# Designing a minibinder against a DUF35 domain-containing protein

The target is a DUF35 domain-containing protein from *Actinocatenispora*.

Target sequence: MSRPAIRYARPRAGDECFICPAAGVPGVGSWWALVVSTVDTLTEGTMYLRVVPLDQVGSADARVHTYFVRLSGLLVRRTV

Starting minibinder: QPSIEKYILLFRDKNGVYHWVDLDIDAKTGEILSAKSDDKKYEKAFEKDKSISAIPKDAKNVKLFRIN

Predicted starting complex, target first:
């Protein structure tokens, strides 16, 4: 059917998000990731995310990355 | 020196909501030493049953990621 909507949003575990400089994460390229966990911060509009690159999900070599992100630049999509 | 492996467990509950659990596991025994979660009922479940058997039986899309 239709693909999940991609929008700027507050992510939850199980969502996918786009890690990129616009989201406040420079120098690591741009790629879609599975959101494993989220932690609120004291600064409005930001969040700590723990993510796994989508191309690594299901791999024994998968690595969790922790990023400080700006929600205003973070694209999110929710899969089924 | 003790070796502690750190994992994040991710699963979907019966209502379709994803949850996470940070697990500290003793590398030698496989015992879960500590659990932190977005929902305290899962922390309590692993405090009671210090093994992977504490994962809810109706959990779906269960994934386990190593943090190191």
């Amino acid at each position: 059917m239709s693909r999940p909507a991609i929008r700027y949003a507050r992510p939850r575990a199980g969502d996918e998000c786009f890690i990129c400089p616009a989201a406040g994460v420079p120098g690591v390229g741009s790629w879609w990731a599975l959101v494993v966990s989220t932690v609120d911060t004291l600064t409005e509009g930001t969040m700590y995310l723990r993510v796994v690159p989508l191309d690594q999900v299901g791999s024994a070599d998968a690595r969790v990355h922790t990023y400080f992100v700006r929600l205003s630049g973070l694209l999110v999509r929710r899969t089924v | 020196q003790p070796s502690i492996e750190k994992y994040i467990l991710l699963f979907r509950d019966k209502n379709g909501v994803y949850h996470w659990v940070d697990l500290d596991i003793d590398a030698k025994t496989g015992e879960i030493l500590s659990a932190k979660s977005d929902d305290k009922k899962y922390e309590k479940a692993f405090e009671k049953d210090k093994s992977i058997s504490a994962i809810p039986k109706d959990a779906k899309n269960v994934k386990l990621f190593r943090i190191n």

Every structure and binding outcome described here comes from computational prediction, and none has been measured.

## Strand 2 and the C-terminus

The model predicts that the binder swaps Y18->L/W20->H/D22->Q greatly weaken the interface. In the starting design, which is the first incumbent, these strand 2 residues all meet the target: Y18 lies against target A13 and G14, W20 covers target S37, and D22 forms a salt bridge with target R50. The variant cannot be placed reliably. Losing both aromatic surface and a charge pair probably explains this, though no single swap can be blamed.

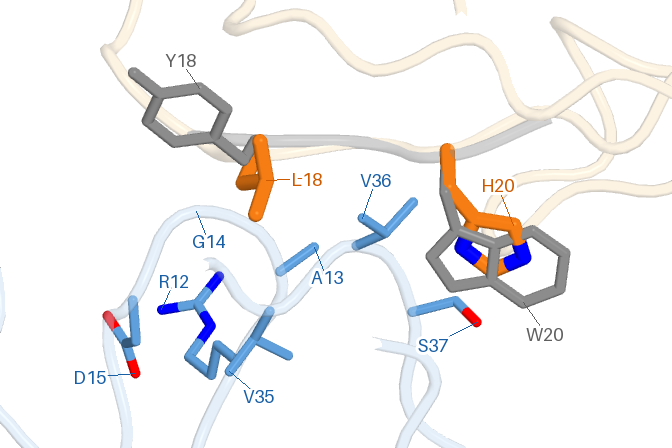
W20->H and Y18->L are laid onto the incumbent's pose near target A13, G14 and S37, with old side chains gray, new ones orange and target residues blue. Each close-up shows one of several predicted models, with close polar atoms joined by dashes; the text counts only contacts that most of the models share.

Relative to the incumbent, N68->Q leaves the predicted association about the same. The binder's terminal asparagine has no stable partner, and the longer glutamine only grazes target R63. So marginal a contact seems to add little, and the starting design stays.

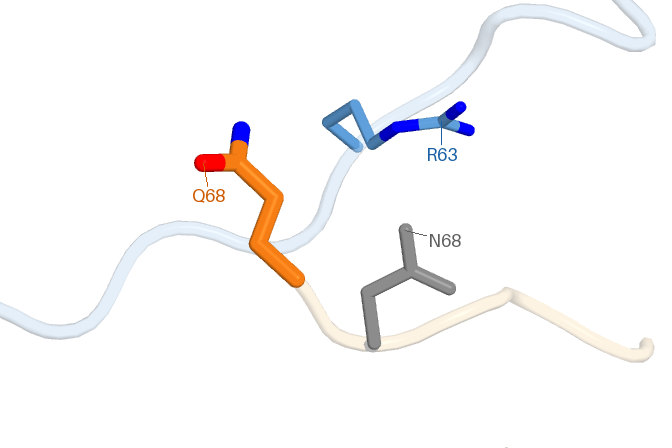
The N68->Q swap is shown beside target R63.

## The face of the binder's sheet

The computed binding outcome for R12->K/Y18->R/K63->E is a large loss against the incumbent. Beforehand, binder R12 on strand 1 brushes target V80, binder Y18 rests on target A13 and G14, and binder K63 on strand 4 lies along target L34 and V57. Afterwards no dependable binding mode emerges. Arginine may be a poor substitute for a ring on uncharged surface, and glutamate offers less hydrocarbon than lysine, but these effects cannot be separated.

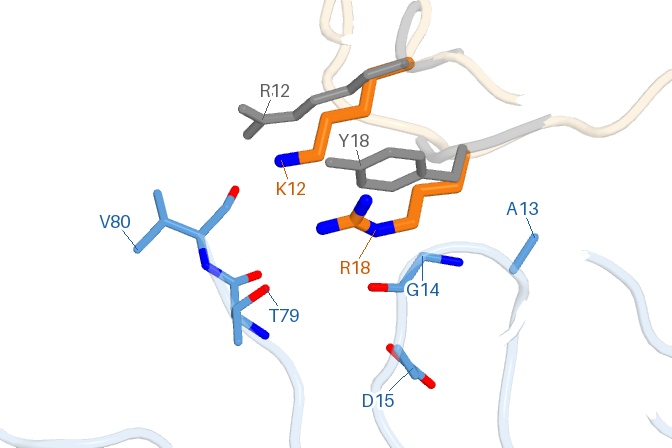
Y18->R and R12->K are overlaid on the incumbent's pose near target A13, G14, D15, T79 and V80.

In the L10->K variant, predicted recognition of the target is far poorer. Binder L10, on strand 1, nestles against the hydrophobic target residues L34 and V36, and with lysine there the model finds no convincing complex. The likely cost is that of drawing a charged amine out of water and onto a nonpolar patch.

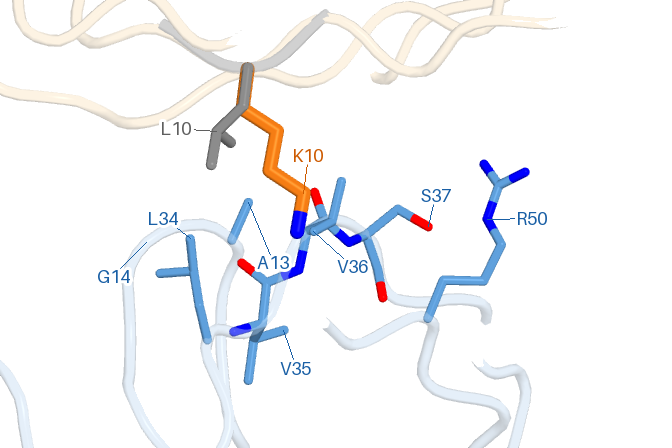
L10->K is superimposed on the incumbent's pose beside target L34, V35 and V36.

According to the model, W20->F weakens the interface. The binder's tryptophan sits over target S37, whereas the phenylalanine design has no well-defined placement. An aromatic ring alone appears insufficient, and the breadth of the indole or its polar NH may matter. The starting design remains the incumbent.

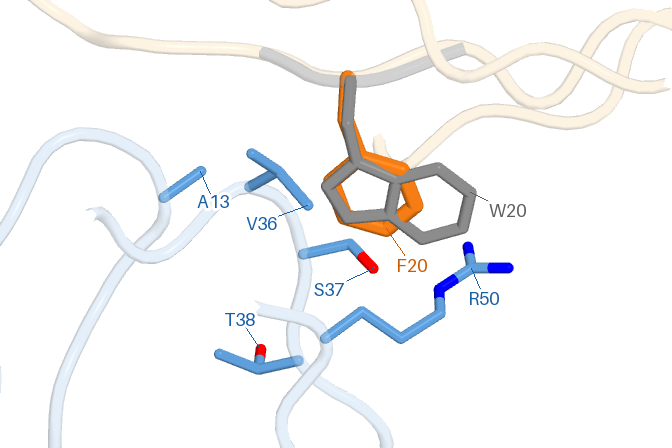
W20->F appears with target V36, S37, T38 and R50.

Compared with the incumbent, I8->V greatly strengthens the predicted association. On strand 1, binder I8 contacts target V36, R50 and V64, while valine, one carbon smaller, keeps only V36. Meanwhile binder F65 on strand 4, already against target L34, V36, V52, A62 and V64, also reaches target V57. One reading is that isoleucine crowds the interface, and trimming it lets the phenylalanine settle more fully. This design becomes the incumbent.

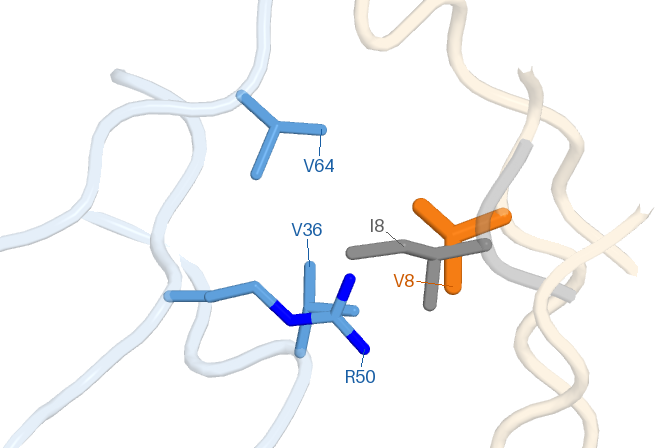
I8->V is shown facing target V36, R50 and V64.

## The binder's loops

For I52->L, the predicted binding outcome against the incumbent is a wash. Neither side chain at this loop position makes a lasting contact with the target, so exchanging hydrophobic isomers plausibly matters little. Binder I67 loses its contact with target V64 at no evident cost. The swap is not kept.

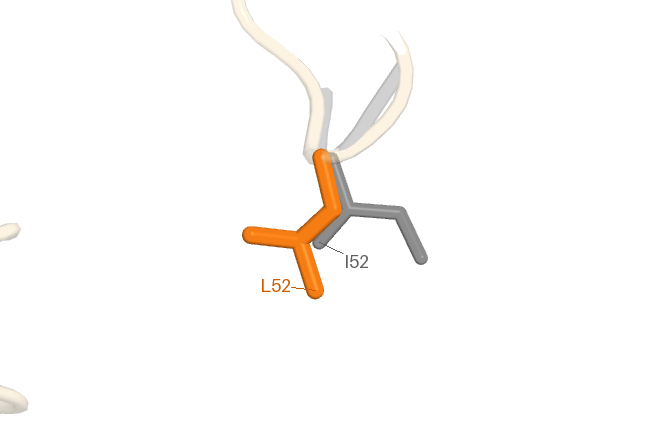
I52->L is shown with no target residue near enough to draw.

With N68->Q added to the V8 incumbent, modelled recognition is essentially unchanged. The binder's asparagine now skims target R63 and glutamine rests on it more fully, while binder I67 again parts from target V64. These changes may offset each other or may both be minor. N68 is retained.

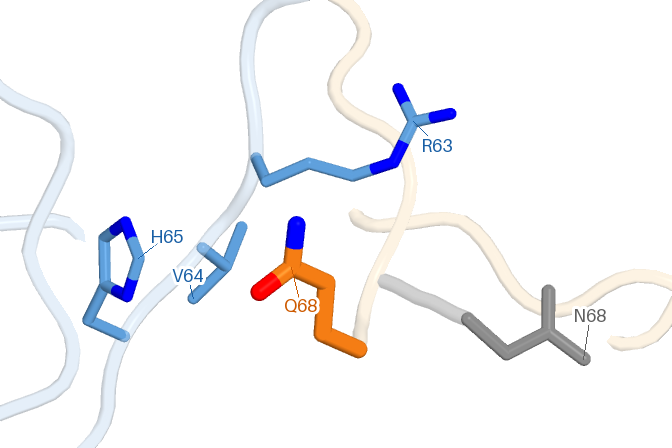
N68->Q appears alongside target R63, V64 and H65.

## Around the target's hydrophobic patch

The model indicates that Y18->F/E43->Q/K63->H strengthens the interface. Binder F18 keeps the tyrosine's contacts with target A13 and G14, suggesting that the hydroxyl is dispensable. Binder position 43, in helix 1, has no steady target partner before or after. Binder H63 retains the lysine's contact with target L34 but gives up V57. The contacts do not explain the gain or show which swap produces it, and all three pass into the new incumbent.

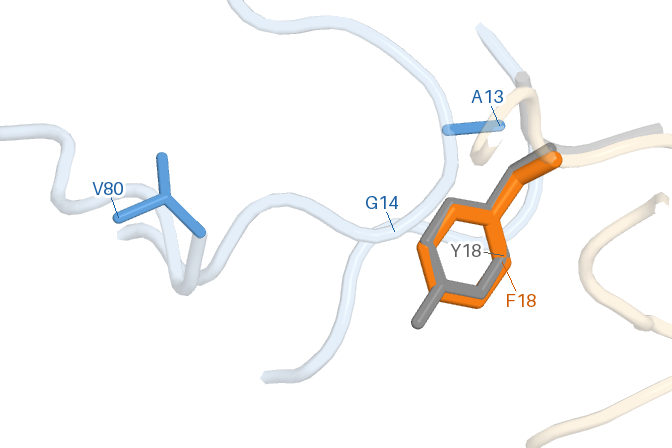
Y18->F is shown next to target A13, G14 and V80.

Relative to this incumbent, H63->Y does not appreciably alter the computed association. The binder's histidine touches target L34, and the longer tyrosine extends to V57 as well. Regaining that contact brings no clear benefit, which suggests that this position need not reach target V57. H63 stays.

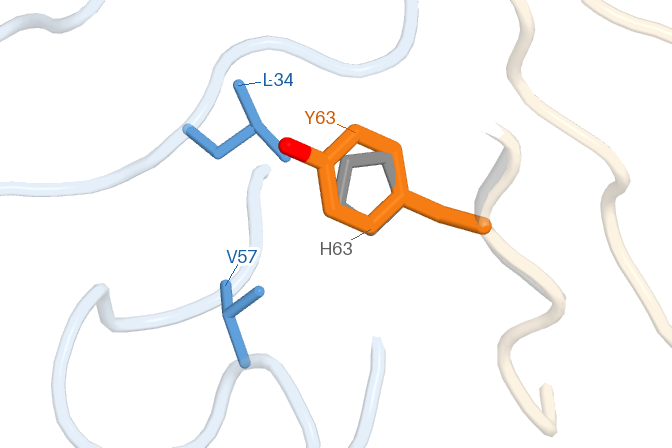
H63->Y is drawn against target L34 and V57.

The expected binding outcome for W20->R/D22->E/F65->I, measured against the incumbent's prediction, is a large loss. In the incumbent, binder W20 covers target S37, binder D22 pairs with target R50, and binder F65 sits among target L34, V36, V52, V57, A62 and V64. The variant yields no trustworthy arrangement. Isoleucine probably cannot fill the patch as a phenyl ring does, and glutamate keeps the charge but shifts it outward. However, replacing W20 is already costly in the W20->F design, so the blame cannot be apportioned.

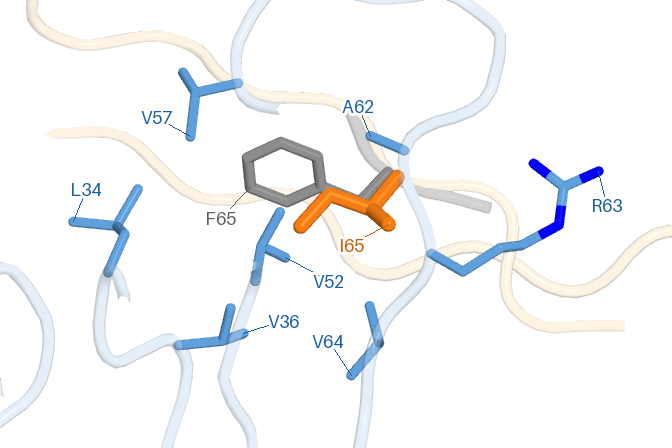
F65->I is laid onto the incumbent's pose among target L34, V36, V52, V57, A62 and V64.

In the L10->N design, recognition is predicted to be far poorer. Where the binder's leucine lies against target L34 and V36, asparagine leaves the complex without a reliable geometry. Asparagine is neutral and close to leucine in size. Taken with the lysine result, this suggests that the patch rejects polarity, whether or not it comes with a charge.

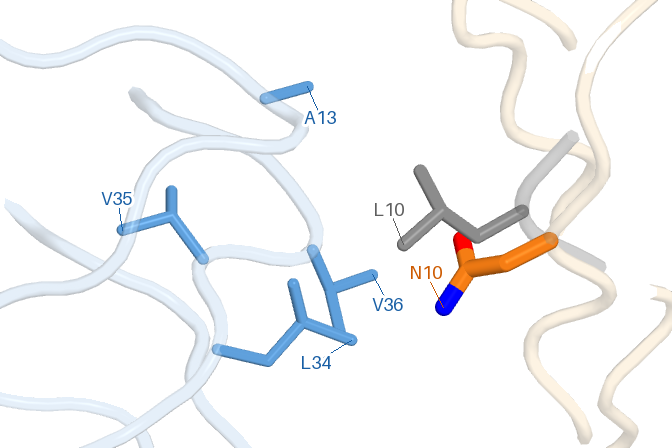
L10->N is shown near target A13, L34, V35 and V36.

In the model, N68->Q leaves the interface much as it is in the incumbent carrying F18, Q43 and H63. Both amides make only glancing contact with target R63. The extra methylene at the binder's terminus seems to find little to do, and it is not adopted.

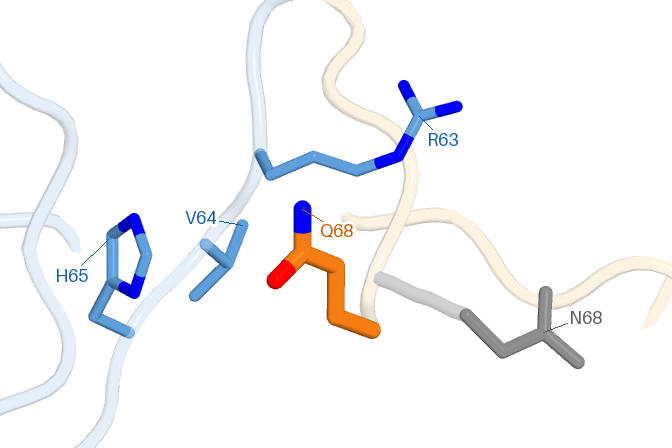
N68->Q is drawn with the target segment R63, V64 and H65.

Against the incumbent, L10->Q/F65->A/R66->M sharply weakens the predicted association. Binder L10 and F65 both engage the hydrophobic surface around target L34 and V36. Binder R66, on strand 4, lies along target R63 despite their like charges and shares a backbone hydrogen bond with target V64. No credible complex is found after the swaps. A polar residue at position 10 and the missing ring at 65 are plausible causes, while the effect of methionine, which could keep the backbone bond, remains unknown.

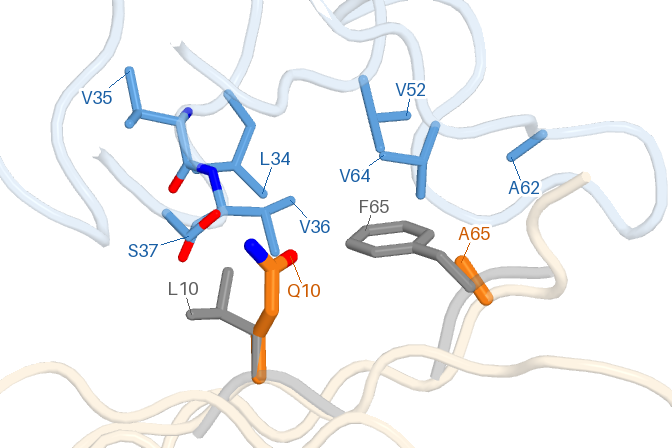
F65->A and L10->Q are overlaid on the incumbent's pose by target L34, V36, V52, A62 and V64.

## Strand 1 and the strand 4 edge

For Y7->R, the predicted binding outcome is a gain over the incumbent. Neither residue at this strand 1 position steadily contacts the target. Elsewhere, binder F18 picks up target T79, and the backbone of binder R66 gains a hydrogen bond to that of target A62, extending the pairing at V64. The effect appears indirect, perhaps a small shift in how the sheet sits, but the contacts do not reveal its cause. R7 is carried forward.

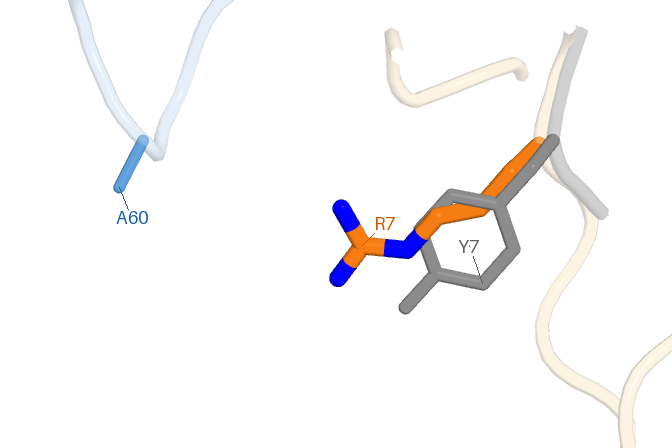
Y7->R is shown with target A60.

In the R12->E/R66->Y/I67->E variant, computed recognition is far poorer. Binder R12 rests on target V80 and hydrogen bonds to its backbone, and glutamate loses both interactions. Binder Y66 preserves the backbone bonds to target A62 and V64 and the contact with R63, adding target D61. Binder I67 only brushes target R50, R63 and V64, whereas E67 forms a salt bridge with that R50.

Nearby, binder V8 moves from target V36 to V64, binder F65 gains target V64, and binder F18 loses target T79. The new contacts evidently do not compensate. The shifted packing or the added negative charge may be responsible, but no swap is isolated, and the incumbent stands.

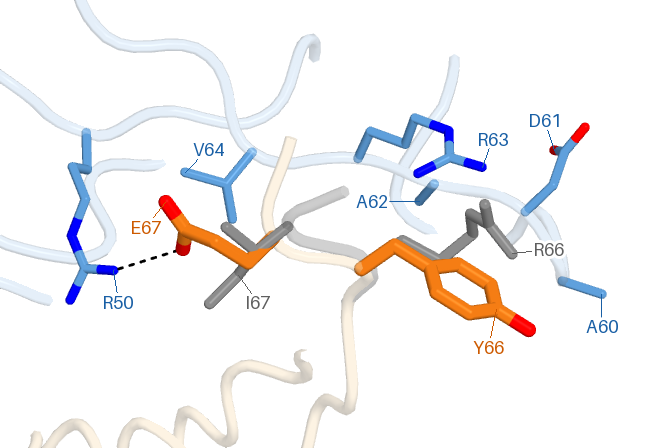
R66->Y and I67->E appear with target R50, D61, A62, R63 and V64.

The model suggests that R12->M leaves the interface about as strong as before. Methionine still lies against target V80 but lacks arginine's hydrogen bond, and binder F18 trades target T79 for V80. That bond therefore seems dispensable when a long side chain maintains the packing, so its loss alone is unlikely to explain the design containing E12. R12 is retained.

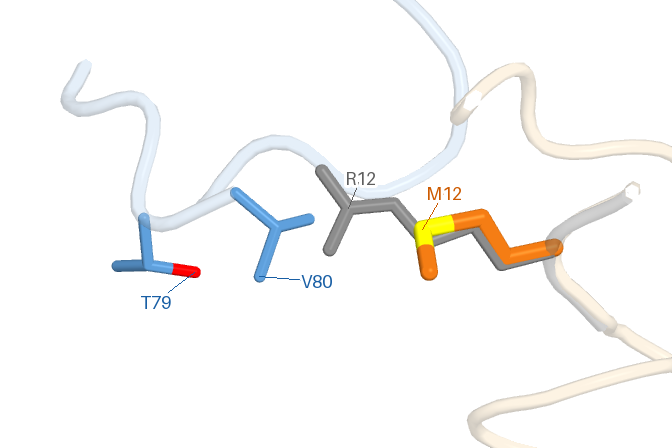
R12->M is shown beside target T79 and V80.

## The interface as a whole

The best design overall carries Y7->R/I8->V/Y18->F/E43->Q/K63->H. It is predicted to bind far better than the starting design, and its interface is modelled with confidence.

Final minibinder: QPSIEKRVLLFRDKNGVFHWVDLDIDAKTGEILSAKSDDKKYQKAFEKDKSISAIPKDAKNVHLFRIN

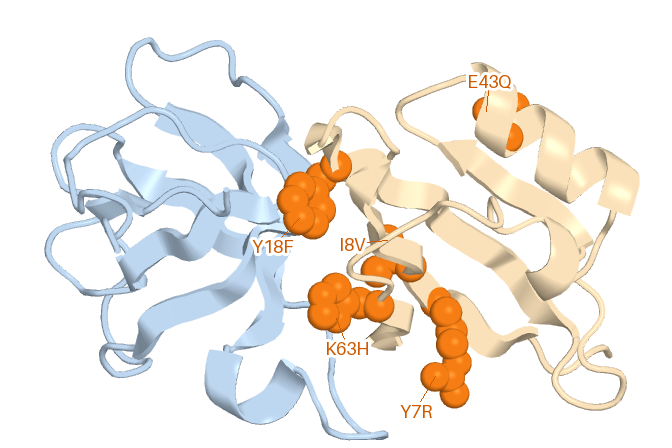
The whole final complex is shown with the target pale blue, the binder pale orange and the side chains that differ from the start as orange spheres.

The predictions favor a binder sheet that presents hydrophobic side chains to target L34 and V36. Leucine at binder position 10 spans both, valine suits position 8 much better than isoleucine, and phenylalanine at 65 extends the packing to target V52, V57 and A62. Beside this core, the backbone of binder R66 pairs with target A62 and V64, the A62 bond appearing once arginine occupies binder position 7.

Around the core, the favored binder has tryptophan at 20 over target S37, an aromatic ring at 18 against target A13 and G14, and aspartate at 22 opposite target R50. The evidence for binder positions 18, 22 and 65 rests on contacts and combined swaps, so it is less direct. Binder position 63 accepts histidine or tyrosine, position 12 accepts arginine or methionine, and conservative swaps at 52 and 68 make little difference.

The predictions argue most clearly against polar or charged residues at binder position 10, and also against shrinking W20 to phenylalanine. More tentatively, they disfavor removing the rings at 18 and 65, or adding glutamate at 12, 63 or 67, even where it creates a salt bridge.